# Refining a nanobody against a Caballeronia histidine kinase

The target is a histidine kinase from Caballeronia, possibly a single domain of it.

Target sequence: MLLANADKALGESLSSLFALKGFSTDFALDVTSVRTIVRSWKPQVTFLDTRIGGCGNYALVRELRVLNGDRSGVIIAMSSFLPEEPVHLLKEAGYDGHCRRPCAVWQMTDLLEEFFAPGPGSAR

Starting nanobody: QVQLVESGGGSVQAGGSLRLSCAASGSTVSDLYMGWYRQAPGKQRELVAAIINSRRIRYADFVKGRFTISRDNAKNTVYLQMNSLKPEDTAVYYCKALILFGLGYGDDYDYWGQGTQVTVSS

A model of the two together, with the target as the first chain:
Amino acid sequence: MLLANADKALGESLSSLFALKGFSTDFALDVTSVRTIVRSWKPQVTFLDTRIGGCGNYALVRELRVLNGDRSGVIIAMSSFLPEEPVHLLKEAGYDGHCRRPCAVWQMTDLLEEFFAPGPGSAR
Amino acid sequence: QVQLVESGGGSVQAGGSLRLSCAASGSTVSDLYMGWYRQAPGKQRELVAAIINSRRIRYADFVKGRFTISRDNAKNTVYLQMNSLKPEDTAVYYCKALILFGLGYGDDYDYWGQGTQVTVSS
Repeated sequence: MLLANADKALGESLSSLFALKGFSTDFALDVTSVRTIVRSWKPQVTFLDTRIGGCGNYALVRELRVLNGDRSGVIIAMSSFLPEEPVHLLKEAGYDGHCRRPCAVWQMTDLLEEFFAPGPGSAR
Repeated sequence: QVQLVESGGGSVQAGGSLRLSCAASGSTVSDLYMGWYRQAPGKQRELVAAIINSRRIRYADFVKGRFTISRDNAKNTVYLQMNSLKPEDTAVYYCKALILFGLGYGDDYDYWGQGTQVTVSS
């Protein structure tokens, strides 16, 4: 999985938690890094902070969907702002989901475990 | 709150077919992760198939092309078409939903149906 958030300390903490759950995890601080990692590593799930490229990252997500199609994986918006981004704009850009602040870490781990290939010992 | 109602279970001979339905209320199925799970007596519940939005579909390895998950947004319903059924497919089949849009901290995010029995005779 890829975690894209400008907050390095938060990103490192979440990445460590997901690695303990058996996920292969990478972290990106900016839009350029997101593009590079998605194109080369092709994460199955990307949690994308809506502030990393500004204004919900709609152009970035559309680009990823055009370039990679279904191979760009699942993209989940992480909202850091109130009011929240309009859900229909997130859907139109190609987001598959949206976590409101605060984003529930256990929902993120449940989605990863149920939708994608589990690590050793997963029984879901 | 999301409610899920499964239907379409029953008894069938080996090699037969069944179509399971999961009707959702309280949310639109296009906003949900929808998955089919099964639990045979004495075994752990296991994923059969899942659909996220209309983009991604996943099947368990044991499905091997025999089952197809689909969605009908107009009926707010997800289906599992099960073909070439084997006795080892005998289980209670459960529908599960995860909220993908608008989840807040502390909200319930996963919902289960009550299950529907599938029995495959040899």

Numbering is sequential along each chain, without an antibody scheme. Structures and binding effects here are model predictions, not experimental findings.

The nanobody's CDR3 loop pairs backbone to backbone with a target strand at His98 and Arg100. CDR2 touches the target's Asp96 and Phe115, while the binder's Tyr33, Tyr37 and Lys96 gather around Glu114 on a target helix. In CDR1, Asp31 forms a salt bridge with the target's Lys91.

## 1. K96D + Y105I + Y109W

The binder's Lys96 forms a salt bridge with the target's Glu114, Tyr105 rests on the target's Pro102, and Tyr109 touches its Trp106, Gln107 and Asp110.

This variant ranks far worse than the start, with no reliable binding pose. Placing an acid beside Glu114 is a plausible cause, though the three effects cannot be separated.

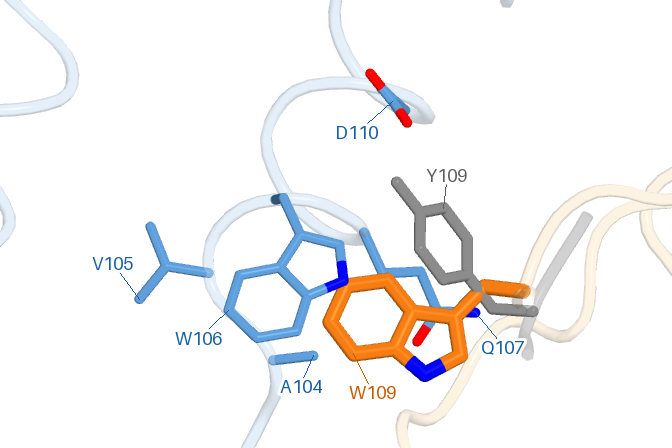
Y109W overlaid on the earlier pose near target Trp106, Gln107 and Asp110, with the old side chain gray, the new one orange and target residues blue. Throughout, dashed lines are the polar contacts of just the one model drawn; some don't hold up in repeat predictions, and the text doesn't count them.

## 2. L98D + Y105F

The binder's Leu98 grazes the target's Glu114, and Tyr105 lies against the target's Pro102.

Predicted binding is much weaker, and the complex cannot be placed confidently. Again an added acid may be repelled by Glu114, although losing the tyrosine hydroxyl could also matter.

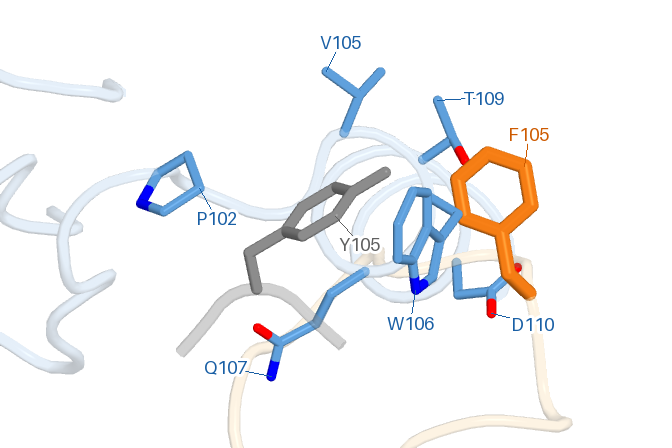
Y105F overlaid on the earlier pose near target Pro102, Trp106 and Gln107.

## 3. R58G + G106L

The binder's Arg58 leans on the target's Phe115 and hydrogen bonds to its backbone. Gly106 only brushes the target's Trp106.

The pair ranks far worse and yields no dependable pose. Glycine removes the arginine's side-chain contacts, while leucine may restrict the shape of CDR3; either could be responsible.

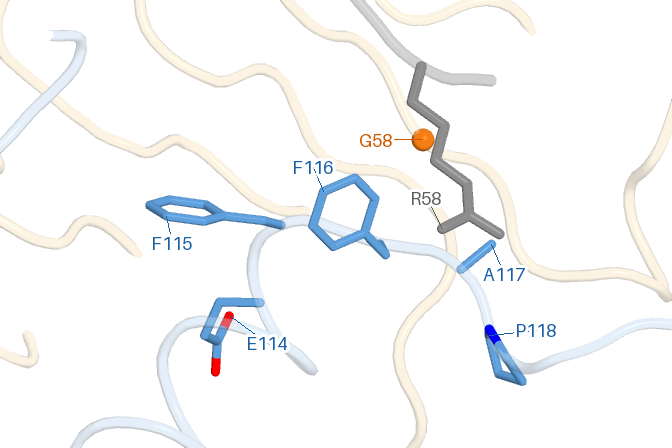
R58G near target Glu114, Phe115 and Ala117.

## 4. R56V

Arg56, in the binder's CDR2, lies against the target's Val74 and Phe115.

The variant is predicted to bind more tightly and becomes the best design so far. Val56 makes no lasting target contact, but the binder's Arg55 gains a hydrogen bond to the target's Gly73 backbone, and Leu98 now packs against Glu114. The benefit seems indirect, perhaps because a shorter side chain lets its neighbors settle.

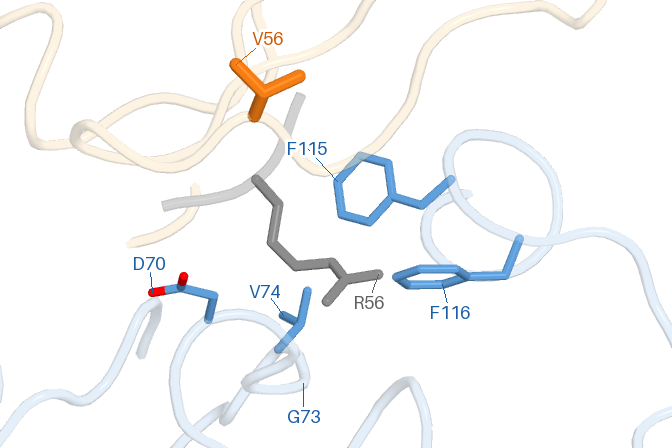
R56V near target Gly73, Val74 and Phe115.

## 5. Y33K

The binder's Tyr33, in CDR1, rests on the target's Glu114 and Phe115.

The substitution ranks worse than variant 4. Lys33 keeps both contacts and adds a salt bridge to Glu114, but the binder's Ile52 loses the target's Val74 and Asp96, and Arg55 loses Gly73. In this setting, the loosening of CDR2 appears to outweigh the new charge pair.

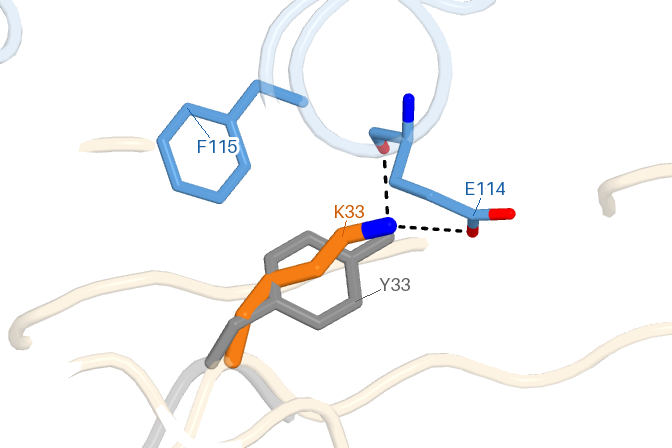
Y33K beside target Glu114 and Phe115.

## 6. L100N

The binder's Leu100 pairs through its backbone with the target's His98.

This variant is predicted to bind far more weakly. Asn100 keeps the pairing and adds a hydrogen bond to the target's Asp96 backbone, while the binder's Gly102 and Tyr109 lose their bonds to the target's His98 and Asp110. The extra bond may not repay the cost of taking a polar side chain out of water.

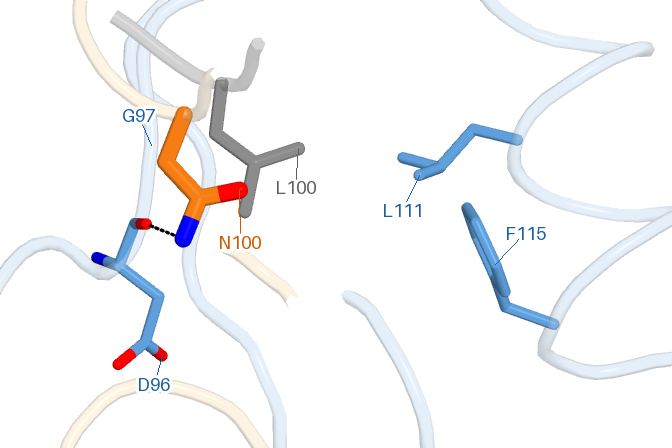
L100N near target Asp96, Gly97, Leu111 and Phe115.

## 7. R55F + F101K

The binder's Arg55 bonds to the target's Gly73 and Asp96, while lying near the like-charged Arg65. Phe101 nestles among the target's Val87, Lys91 and Asp96 through His98.

The result ranks far worse, and its pose is uncertain. Likely costs are the lost salt bridge to Asp96 and the replacement of a well-packed ring by a positive charge near Lys91.

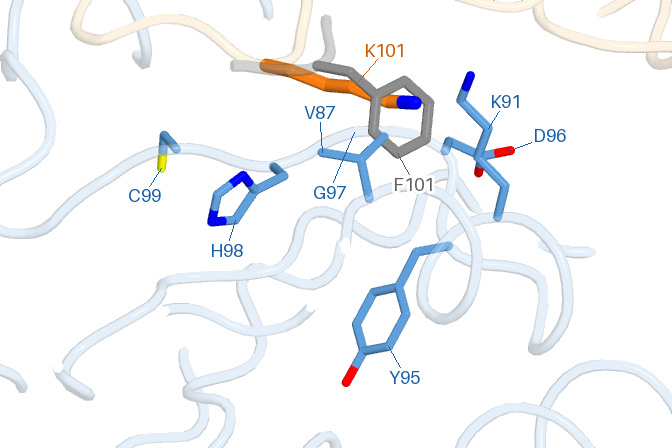
F101K overlaid on the earlier pose among target Val87, Lys91 and His98.

## 8. F101L + G102N + G104Y

The binder's Phe101 occupies the patch around the target's Val87 and Lys91. Gly102 pairs with the His98 backbone, and Gly104 scarcely reaches the target's Gln107.

Predicted binding becomes much weaker. Asn102 adds a hydrogen bond to His98 and Tyr104 reaches the target's Leu82 and Arg100, but Leu101 retains only Val87 and Gly97. Underfilling this patch may be costly, as may replacing two flexible glycines.

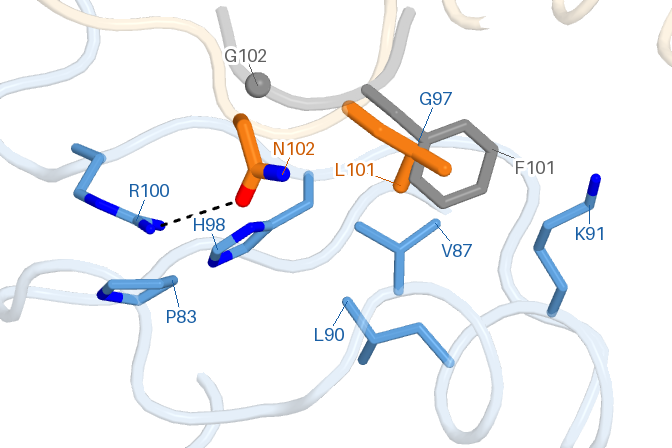
F101L + G102N near target Val87, Gly97 and His98.

## 9. F101W + G102P

These substitutions replace the binder's ring beside the target's Val87 and Lys91, and the glycine paired with His98.

The variant ranks better and is carried forward. Trp101 extends the packing to the target's Leu90 and Tyr95 and hydrogen bonds to the Asp96 backbone, while Pro102 rests on His98. The binder's Leu103 and Tyr109 lose hydrogen bonds to the target's Arg100 and Asp110. A fuller patch and a stiffer loop could both compensate.

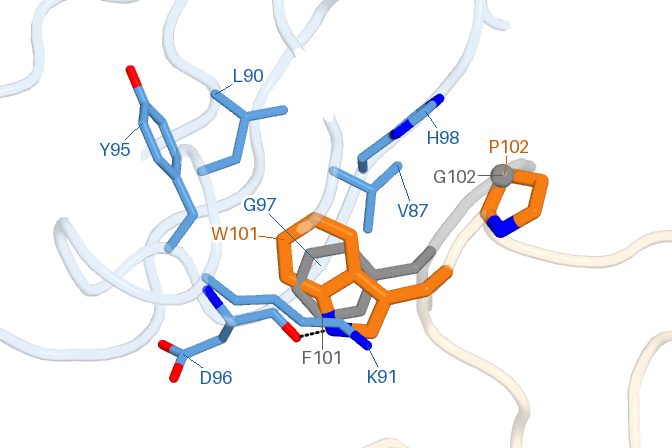
F101W + G102P among target Val87, Leu90, Tyr95 and His98.

## 10. K96H + L100Y + L103Y

The binder's Lys96 pairs with the target's Glu114. Leu100 and Leu103 both bond to the target's His98 backbone, with Leu100 also touching Asp96 and Leu103 touching Cys99, Gln107 and Leu111.

Against variant 9, this ranks far worse, with no trustworthy pose. Two bulky rings may crowd the strand pairing, and the mostly neutral histidine is a poor salt-bridge partner.

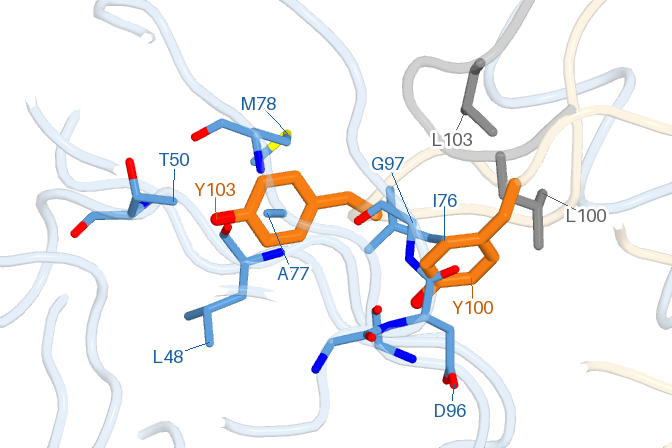
L100Y + L103Y overlaid on the earlier pose near target Tyr95, Asp96 and Gly97.

## 11. Y33K + L103D + Y109F

The binder's Tyr33 touches the target's Glu114 and Phe115. Leu103 contacts the target's His98, Cys99, Gln107 and Leu111, and Tyr109 bonds to the target's Asp110 backbone.

Tighter binding is predicted, making this the best design so far. Lys33 forms a salt bridge with Glu114 and hydrogen bonds to the backbone of the target's Asp110 and Leu111. The binder's Leu47 and Ala50 close on Glu114, and Lys96 pairs with Glu113. Asp103 only grazes the target's Arg100, and Phe109 has no steady contact.

Y33K ranked worse in variant 5, so its value probably depends on the surrounding substitutions, which may let it reach the helix backbone.

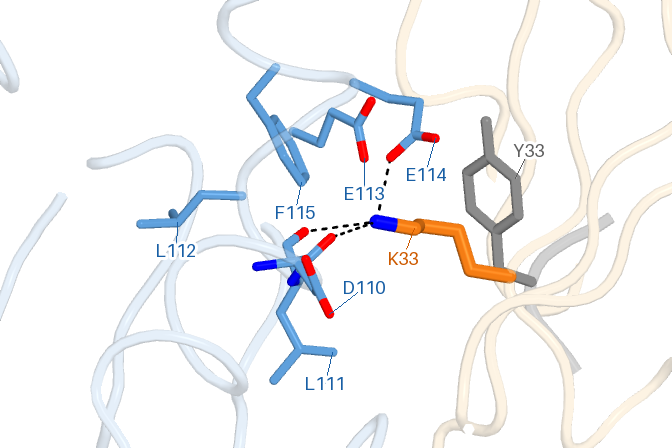
Y33K beside target Asp110, Leu111 and Glu114.

## 12. D110N

The binder's Asp110 sits near two target acids, Glu113 and the identically numbered Asp110.

This variant ranks better than variant 11 and replaces it. Asn110 hydrogen bonds to the target's Asp110. Swapping an acid for a similarly sized amide probably turns repulsion into attraction.

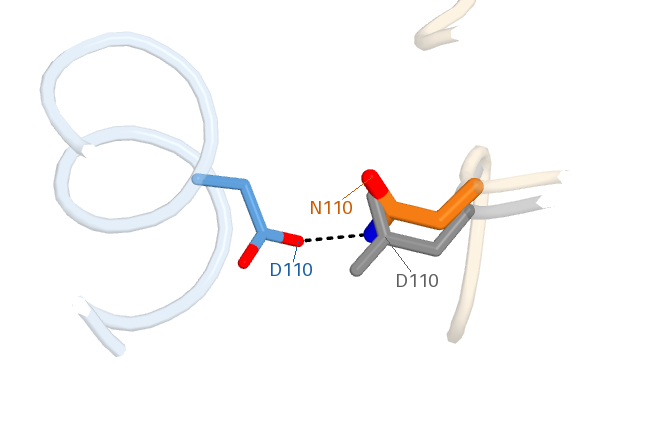
D110N beside the target's Asp110.

## 13. K33Y

This reversion removes the binder's lysine that contacts the target's Asp110, Leu111 and Glu114.

It is predicted to bind more weakly than variant 12. Tyr33 packs against Glu114 and Phe115, but the backbone bonds and salt bridge disappear, along with the binder's Leu47 and Ala50 contacts and Lys96's pairing with Glu113. This single change shows that lysine is favored in the present background.

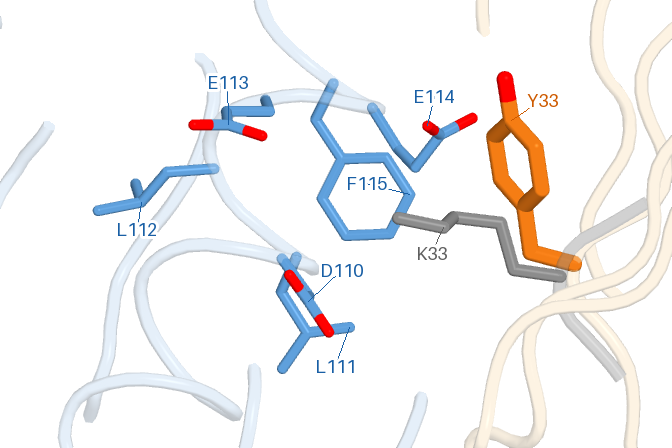
K33Y near target Leu111, Glu114 and Phe115.

## 14. P102Q

The binder's Pro102 rests on the target's His98 and bonds to it through its backbone.

Glutamine ranks far worse. It keeps those contacts and reaches the target's Phe81, which the binder's Tyr105 loses. The contacts hardly explain so large a drop; a long polar side chain may unsettle the loop.

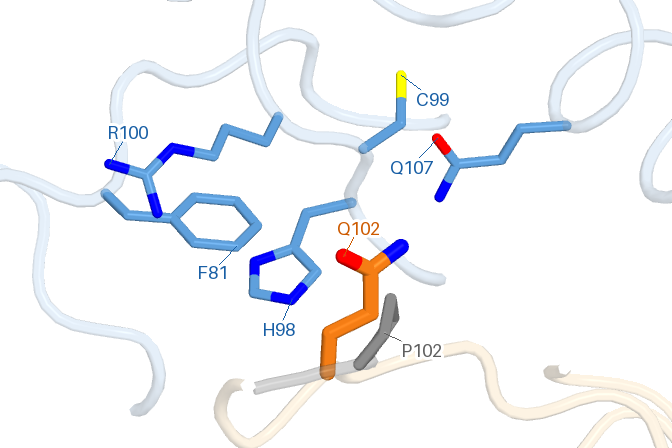
P102Q near target Phe81 and His98.

## 15. K33E

The binder's Lys33 bonds to the target's helix backbone and pairs with Glu114.

Reversing its charge makes predicted binding far weaker. Glu33 still touches Glu114, but as a like charge, and the supporting contacts from the binder's Leu47, Ala50 and Lys96 to Glu114 or Glu113 shift or vanish. Repulsion is the likely reason.

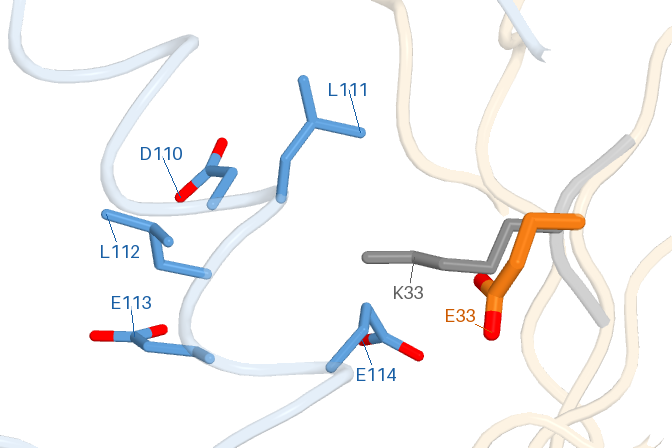
K33E near target Asp110, Glu113 and Glu114.

## What the predictions favor

The best design overall is variant 12, carrying Y33K + R56V + F101W + G102P + L103D + Y109F + D110N. It ranks far better than the start and has a confidently predicted interface.

Final sequence: QVQLVESGGGSVQAGGSLRLSCAASGSTVSDLKMGWYRQAPGKQRELVAAIINSRVIRYADFVKGRFTISRDNAKNTVYLQMNSLKPEDTAVYYCKALILWPDGYGDDFNYWGQGTQVTVSS

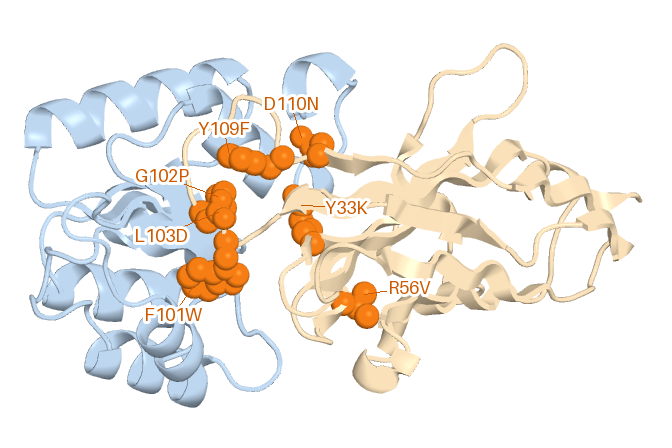
The final complex, with the target pale blue, the binder pale orange and substituted side chains as orange spheres.

Facing the target's acidic Asp110, Glu113 and Glu114, the predictions favor lysine at binder position 33, provided its surroundings suit it, and a neutral amide at 110. Lys96 supplies another salt bridge. Along the target's His98 strand, they favor Leu100, a large aromatic at 101 reaching Val87 and Leu90, and proline at 102. In CDR2, valine is preferred to arginine at 56, while Asn53 and Arg55 engage the target's Asp96 and Arg58 holds the helix backbone. The individual value of Asp103 and Phe109 remains untested.

The predictions argue against acids at binder positions 33 and 110, asparagine at 100 and glutamine at 102. Combined substitutions also suggest, less firmly, avoiding acids at 96 and 98 and smaller or charged side chains at 101.